# Editing a nanobody against a phage tail assembly chaperone

The target is a phage tail assembly chaperone from Hydrogenophaga sp.

Target sequence, possibly one domain of the protein: MFNLTPSPTFRAQVPLSVPGSAKPLEVVFVFRHKTRSAMEKWLTRFVSGPSAEVLGEVIEGWELKRDGEAVEYSHTALAELCESYTPAMGEISDAYILEITRAKRKN

Starting nanobody, numbered sequentially along the chain: QVQLQESGGGLVQAGGSLRLSCAVSGIDVDEANMYWYRQAPGKQRELVAIIIGDDLGGYADSAKGRFTISRDNTKNTVYLQMDNLKPEDTAVYYCNAGTRRGSYWGQGTQVTVSS

All structures and binding outcomes described here are computed predictions, and none has been measured.

## Variant 1: L56M

The binder's L56, in CDR2, rests against M39 and E40 on a target helix. In terms of predicted binding, L56M makes the binder superior to the starting design.

Methionine keeps both contacts and also reaches the target's R36 and L43. Its longer, unbranched side chain probably follows the helix surface more closely than leucine can. The edit is carried forward.

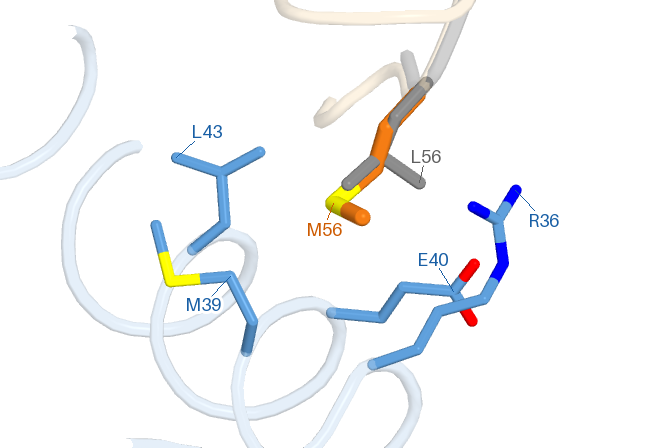
L56M with the old side chain in gray, the new one in orange, and target residues R36, M39, E40 and L43 in blue. These views use one predicted model apiece and draw its polar contacts as dashes; the text counts only contacts that most of the models share.

## Variant 2: E31D

In CDR1, the binder's E31 lies against the target's K106. Once E31D is made, the modelled interaction is preserved as in the best design so far.

The shorter acid leaves K106 and only grazes the target's L98, while the binder's D54 gains a backbone hydrogen bond to the target's R36. These changes appear either minor or mutually offsetting, and E31 stays.

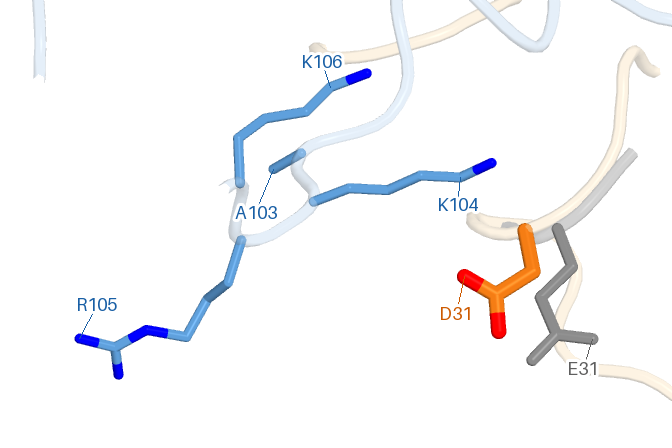
E31D beside target residues A103, K104, R105 and K106.

## Variant 3: I50T and G98S

The binder's I50, in CDR2, sits against the target's L43 and V47, and G98, in CDR3, brushes the target's D94 and L98. Introduce I50T with G98S and the result is a predicted decline in binding.

T50 keeps L43 but loses V47. S98 hydrogen-bonds to D94, while the binder's N33 loses its bond to that side chain; the D54 backbone bond to the target's R36 appears again. Reduced hydrophobic cover and competition for D94 are both plausible causes, which this pair cannot separate. Neither edit is kept.

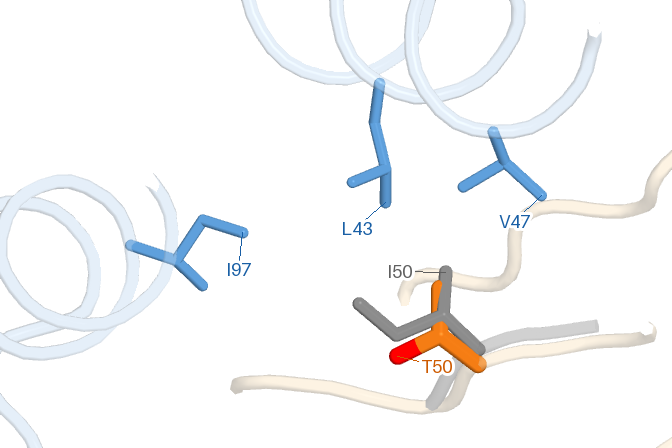
I50T with target residues L43, V47 and I97.

## Variant 4: D30I and G57S

The binder's D30, in CDR1, and G57, in CDR2, make only glancing contact with the target's A103 and L43, respectively. The prediction for D30I with G57S on this target is a probable wash.

I30 finds no stable partner, and S57 remains at the margin of L43. The binder's E31 gains a salt bridge to the target's R105 without evident benefit. Both edited side chains seem too peripheral to matter, and neither is adopted.

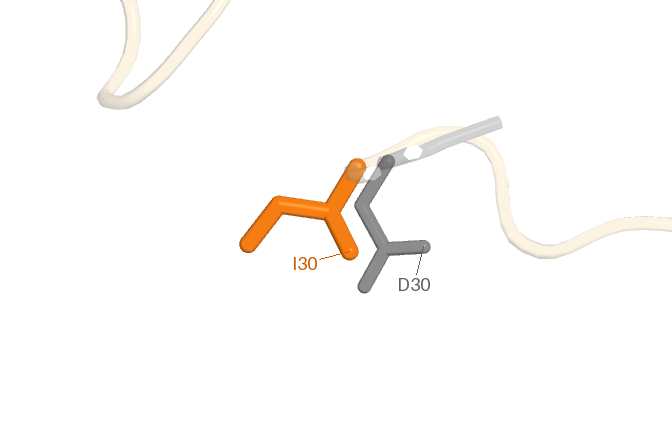
D30I, with no target residue near enough to be drawn.

## Variant 5: G53P

The binder's G53, in CDR2, scarcely reaches the target's T101. If G53P is tested, it is expected to come out ahead of the best design so far.

The proline ring settles against the target's L98, T101 and A103. It adds nonpolar surface where glycine offers little, and it may also stiffen the loop in a suitable shape. The backbone bond from the binder's D54 to the target's R36 forms too, but it has already appeared without a gain, so the ring is the likelier cause. G53P joins L56M.

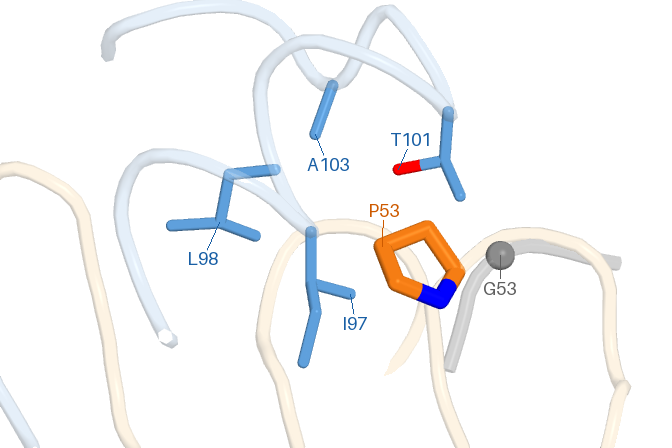
G53P among target residues I97, L98, T101 and A103.

## Variant 6: N33H

The binder's N33, in CDR1, hydrogen-bonds to the target's D94 and lies against I97 and L98 of the same helix. For the N33H variant, the interface is predicted to bind far worse than in the best design so far.

No reliable bound arrangement emerges, so there are no new contacts to interpret. One possibility is that the imidazole ring cannot reproduce the hydrogen bonding of a compact amide in the space available. N33 is retained.

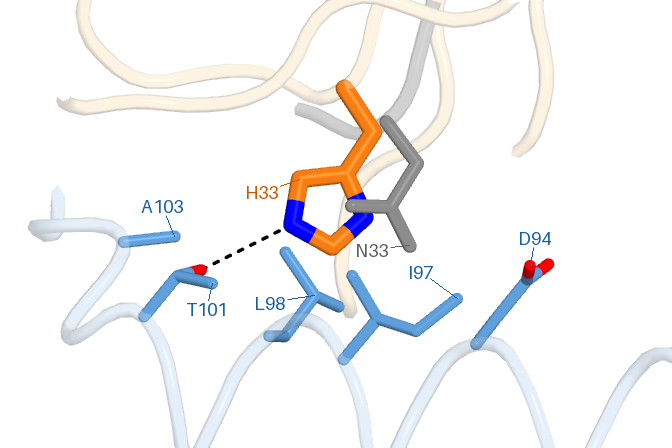
N33H with target residues D94, I97, L98, T101 and A103.

## Variant 7: G58W and R100K

The binder's G58, in CDR2, skims the target's L43 and V47. Its R100, in CDR3, forms a salt bridge with the target's E99, hydrogen-bonds to the L98 backbone, and leans on L98 and the like-charged R105. In terms of predicted binding, G58W with R100K makes the binder far inferior to the best design so far.

W58 contacts the target's E40, L43, T44 and V47 and hydrogen-bonds to T44, while K100 keeps L98 and the salt bridge. Elsewhere, however, the binder's I50, P53 and D54 lose interactions with the target's L43, T101 and R36, respectively. The bulky indole may prop CDR2 away from the surface, although a cost from lysine cannot be excluded. Both edits are dropped.

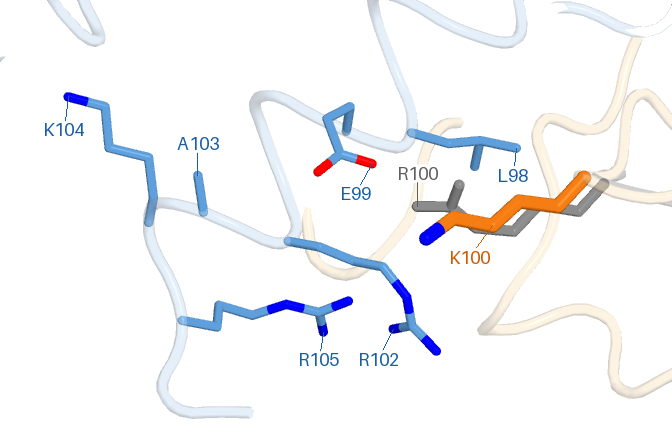
R100K near target residues L98, E99 and R102 to R105.

## Variant 8: R100I

This edit puts a branched hydrocarbon in place of the binder's R100, which engages the target's L98, E99 and R105. Once R100I is made, the computed interaction holds at the level of the best design so far.

Isoleucine only brushes the target's P15 and L98. Losing the salt bridge may be offset by relief of repulsion from R105, or arginine's contacts may simply be worth little. The edit is not kept.

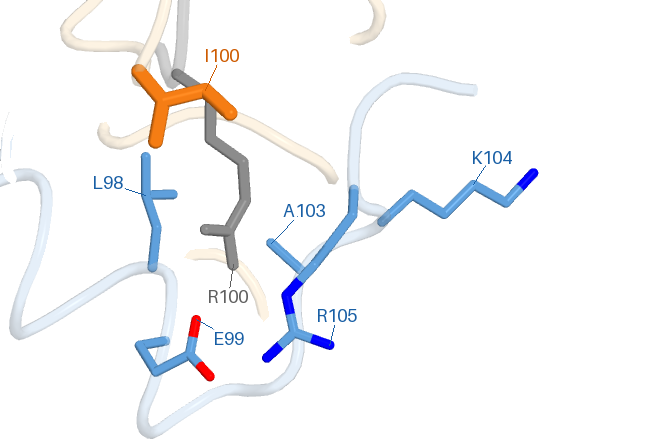
R100I near target residues L98, E99 and A103 to R105.

## Variant 9: I50Y and I52P

In CDR2, the binder's I50 covers the target's L43 and V47, and its I52 meets the target's L43, I97 and T101. Introduce I50Y with I52P and predicted binding declines steeply.

Y50 still reaches L43 and V47, but P52 leaves L43 and hardly meets I97 or T101. The binder shifts on the target: its P53 loses the target's A103, and its D54 and Y59 lose backbone bonds to the target's R36 and S48. Its R100 also approaches the target's like-charged R102. Added bulk at 50, lost packing or a distorted backbone at 52 could each be responsible. Both isoleucines stay.

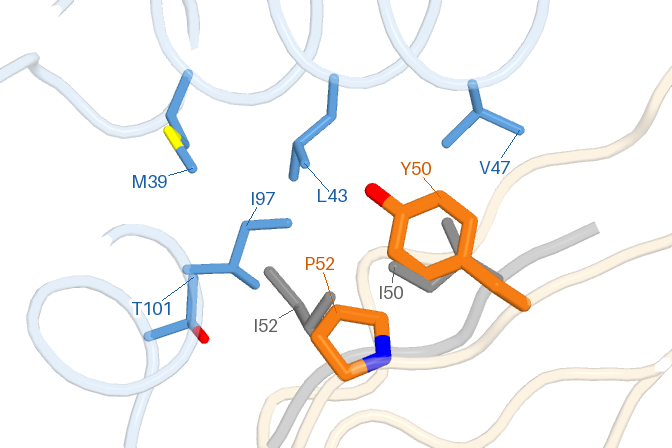
I50Y and I52P facing target residues M39, L43, V47, I97 and T101.

## Variant 10: R100V

Here a small nonpolar residue replaces the binder's R100, the partner of the target's L98, E99 and R105. The modelled verdict on R100V is probably no change from the best design so far.

Valine retains contact only with R105. As with isoleucine, the result suggests that the salt bridge to E99 brings little net benefit. R100 remains.

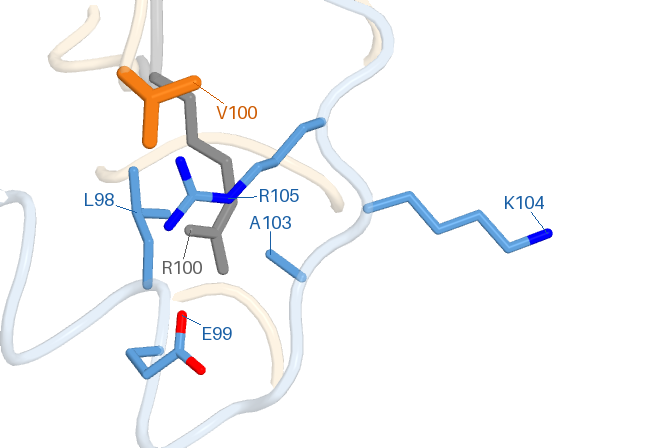
R100V beside target residues L98, E99 and A103 to R105.

## Variant 11: G58A and Y59L

In CDR2, the binder's G58 lies just within reach of the target's L43 and V47, and its Y59 makes a backbone hydrogen bond to the target's S48. If G58A and Y59L are tested together, they are expected to come out ahead of the best design so far.

A58 nestles against the target's L43, T44 and V47. L59 touches the target only lightly, and a backbone bond to S48 now comes from the binder's D61. A methyl group plausibly fills a gap too small for tryptophan, but neither edit is tried alone, so the credit belongs to the pair. Both are carried forward.

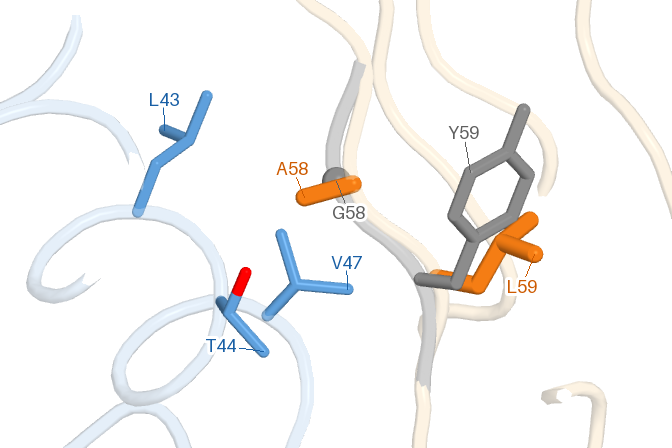
G58A and Y59L with target residues L43, T44 and V47.

## Variant 12: N33F and R100L

The binder's N33 bonds to both the side chain and the backbone of the target's D94, and rests on I97 and L98. The binder's R100 now bonds to the target backbone at A103 and K104, besides engaging L98, E99 and R105. With N33F and R100L, the interface is predicted to bind far worse than in the best design so far.

F33 touches D94, I97 and L98 without hydrogen bonding, and L100 merely grazes the target's L98 and R102. The binder's E31, I52 and P53 lose their packing against the target's K104, L43 and L98, respectively. Since position 100 tolerates other aliphatic residues and N33H alone is very damaging, N33F is the likelier cause. Neither edit is kept.

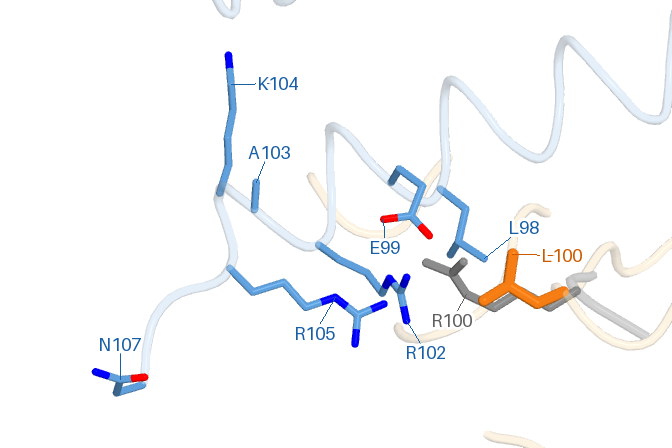
R100L near target residues L98, E99, R102 to R105 and N107.

## Variant 13: E31D

In the current design, the binder's E31 lies along the target's K104, forms a salt bridge with it, and hydrogen-bonds to N107. In terms of predicted binding, E31D leaves the binder on par with the best design so far.

Aspartate trades these interactions for a hydrogen bond to the K104 backbone. The target's C-terminal loop may be flexible enough to accommodate either acid. E31 is retained.

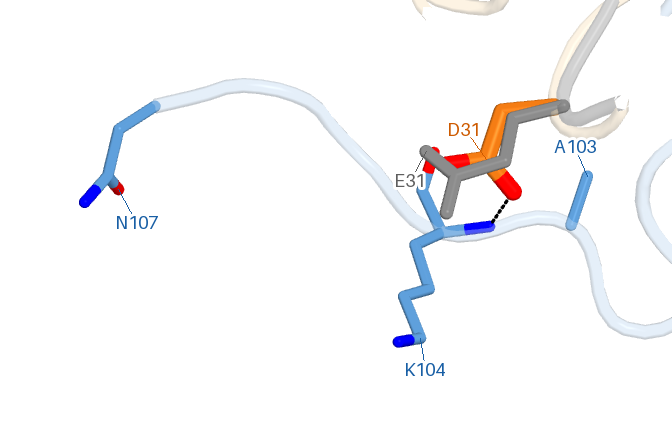
E31D with target residues A103, K104 and N107.

## Variant 14: E31L

This edit removes the carboxylate through which the binder's E31 engages the target's K104 and N107. Once E31L is made, the interaction is predicted to remain about as strong as in the best design so far.

Leucine makes only faint contact with the target's L98. The lost polar contacts presumably contribute little, as is common where water competes for charged groups. The edit is set aside.

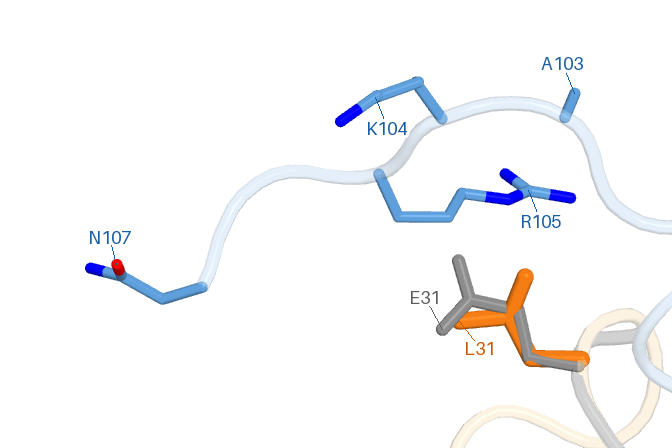
E31L beside target residues A103, K104, R105 and N107.

## Variant 15: T99L

The binder's T99, in CDR3, has only slight contact with the target's D94 and L98. Introduce T99L and there is no appreciable shift in computed binding.

Leucine is just as loosely engaged. The neighbouring R100 loses its bonds to the target backbone at L98 and A103 and its packing against R105, but settles against E99. That rearrangement seems to cost little, and T99 stays.

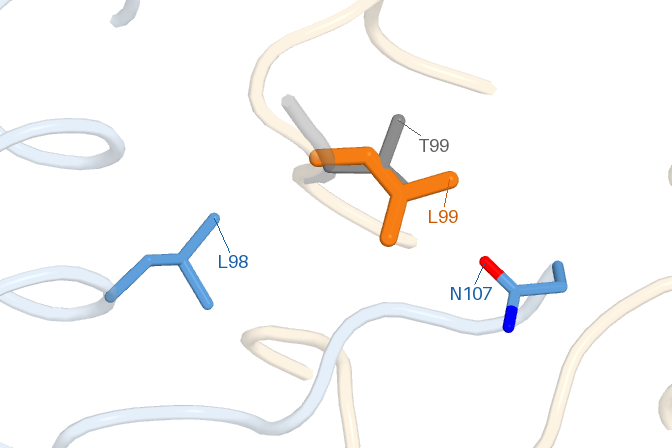
T99L with target residues L98 and N107.

## Variant 16: R100F

An aromatic ring replaces the binder's R100, which spans the target's L98, E99 and A103 to R105. The prediction for R100F on this target is a probable tie with the best design so far.

Phenylalanine lies against all of those residues, and the binder's D28 and E31 gain salt bridges to the target's K106. The new contacts may merely replace arginine's polar ones, or this region may contribute little whatever occupies it. The edit is not adopted.

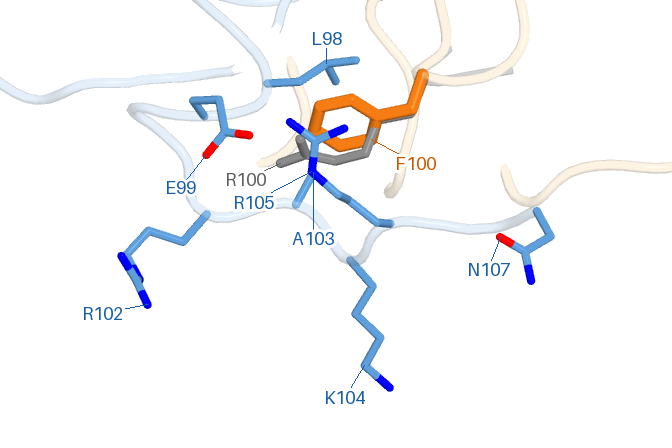
R100F among target residues L98, E99, R102 to R105 and N107.

## Variant 17: D54G

The binder's D54, in CDR2, forms a salt bridge with the target's R36 and rests against T101. If D54G is tested, it is expected to come out level with the best design so far.

Glycine has no lasting contact with the target. The aspartate's interactions perhaps only just repay the cost of stripping water from its charge. D54 remains.

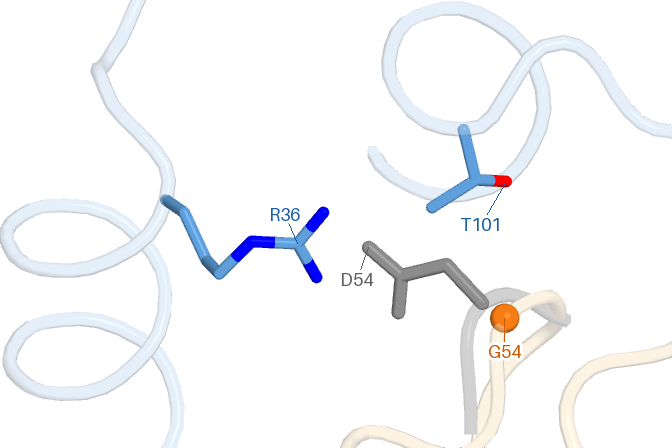
D54G with target residues R36 and T101.

## Variant 18: D28R and Y35R

In CDR1, the binder's D28 brushes the target's N107, and its Y35 hydrogen-bonds to the target's D94. For the variant with D28R and Y35R, the modelled interface binds worse than in the best design so far.

R28 has no consistent partner, while R35 forms a salt bridge with D94. Farther off, the binder's A58 loses the target's T44, and its D61 loses the backbone bond to the target's S48. Arginine at 35 may disturb the fit despite its complementary charge, or the added positive charge may suit the target's basic tail poorly. The causes are not separated, and both edits are dropped.

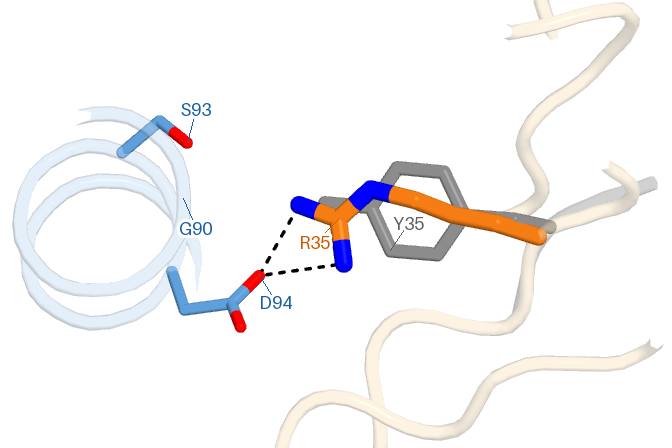
Y35R facing target residues G90, S93 and D94.

## Variant 19: R100D

This edit reverses the charge of the binder's R100, which pairs with the target's E99 and contacts L98 and A103 to R105. In terms of predicted binding, R100D puts the binder on par with the best design so far.

Aspartate forms a salt bridge with the target's K104 and lies against it, while the binder's E31 loses its packing there. With both charges available nearby on the target, this position apparently has no strong preference. R100 is kept.

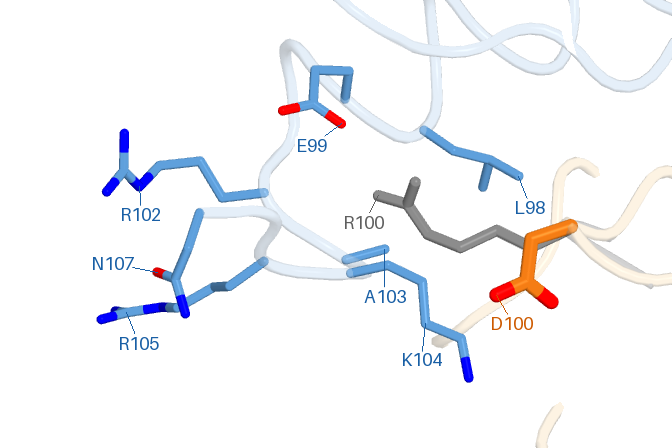
R100D near target residues L98, E99, R102 to R105 and N107.

## The resulting design

The best design overall is variant 11, which carries G53P, L56M, G58A and Y59L, all in CDR2. It is predicted to bind far better than the starting nanobody, and its interface is modelled with confidence.

Final sequence: QVQLQESGGGLVQAGGSLRLSCAVSGIDVDEANMYWYRQAPGKQRELVAIIIPDDMGALADSAKGRFTISRDNTKNTVYLQMDNLKPEDTAVYYCNAGTRRGSYWGQGTQVTVSS

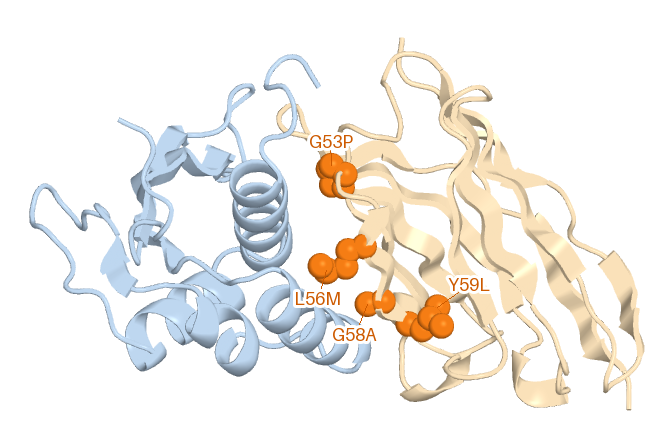
The whole final complex, with the target in pale blue, the binder in pale orange and the side chains changed from the start as orange spheres.

## What this target wants from a binder

The predictions favor closely fitted nonpolar side chains over the target's helical surface around M39, L43, V47, I97, L98 and T101. On the binder, that means flexible methionine at 56, proline at 53, the isoleucines at 50 and 52, and a small alanine at 58 in combination with L59. The framework adds support, with L47 and A60 against the target's V47 and D61 bonded to the target's S48.

The favored polar anchor is the target's D94, held by the binder's compact N33 amide and by Y35. In contrast, the binder's positions 31, 54 and 100 give up their salt bridges with little predicted effect, and none of the single edits there brings a gain.

The predictions argue most directly against a ring at binder position 33. On the less certain evidence of paired edits, they also disfavor tryptophan at 58, I50T with G98S, I50Y with I52P, and arginines at 28 and 35. A new contact appears most useful when it fills a small nonpolar gap and leaves the surrounding fit intact.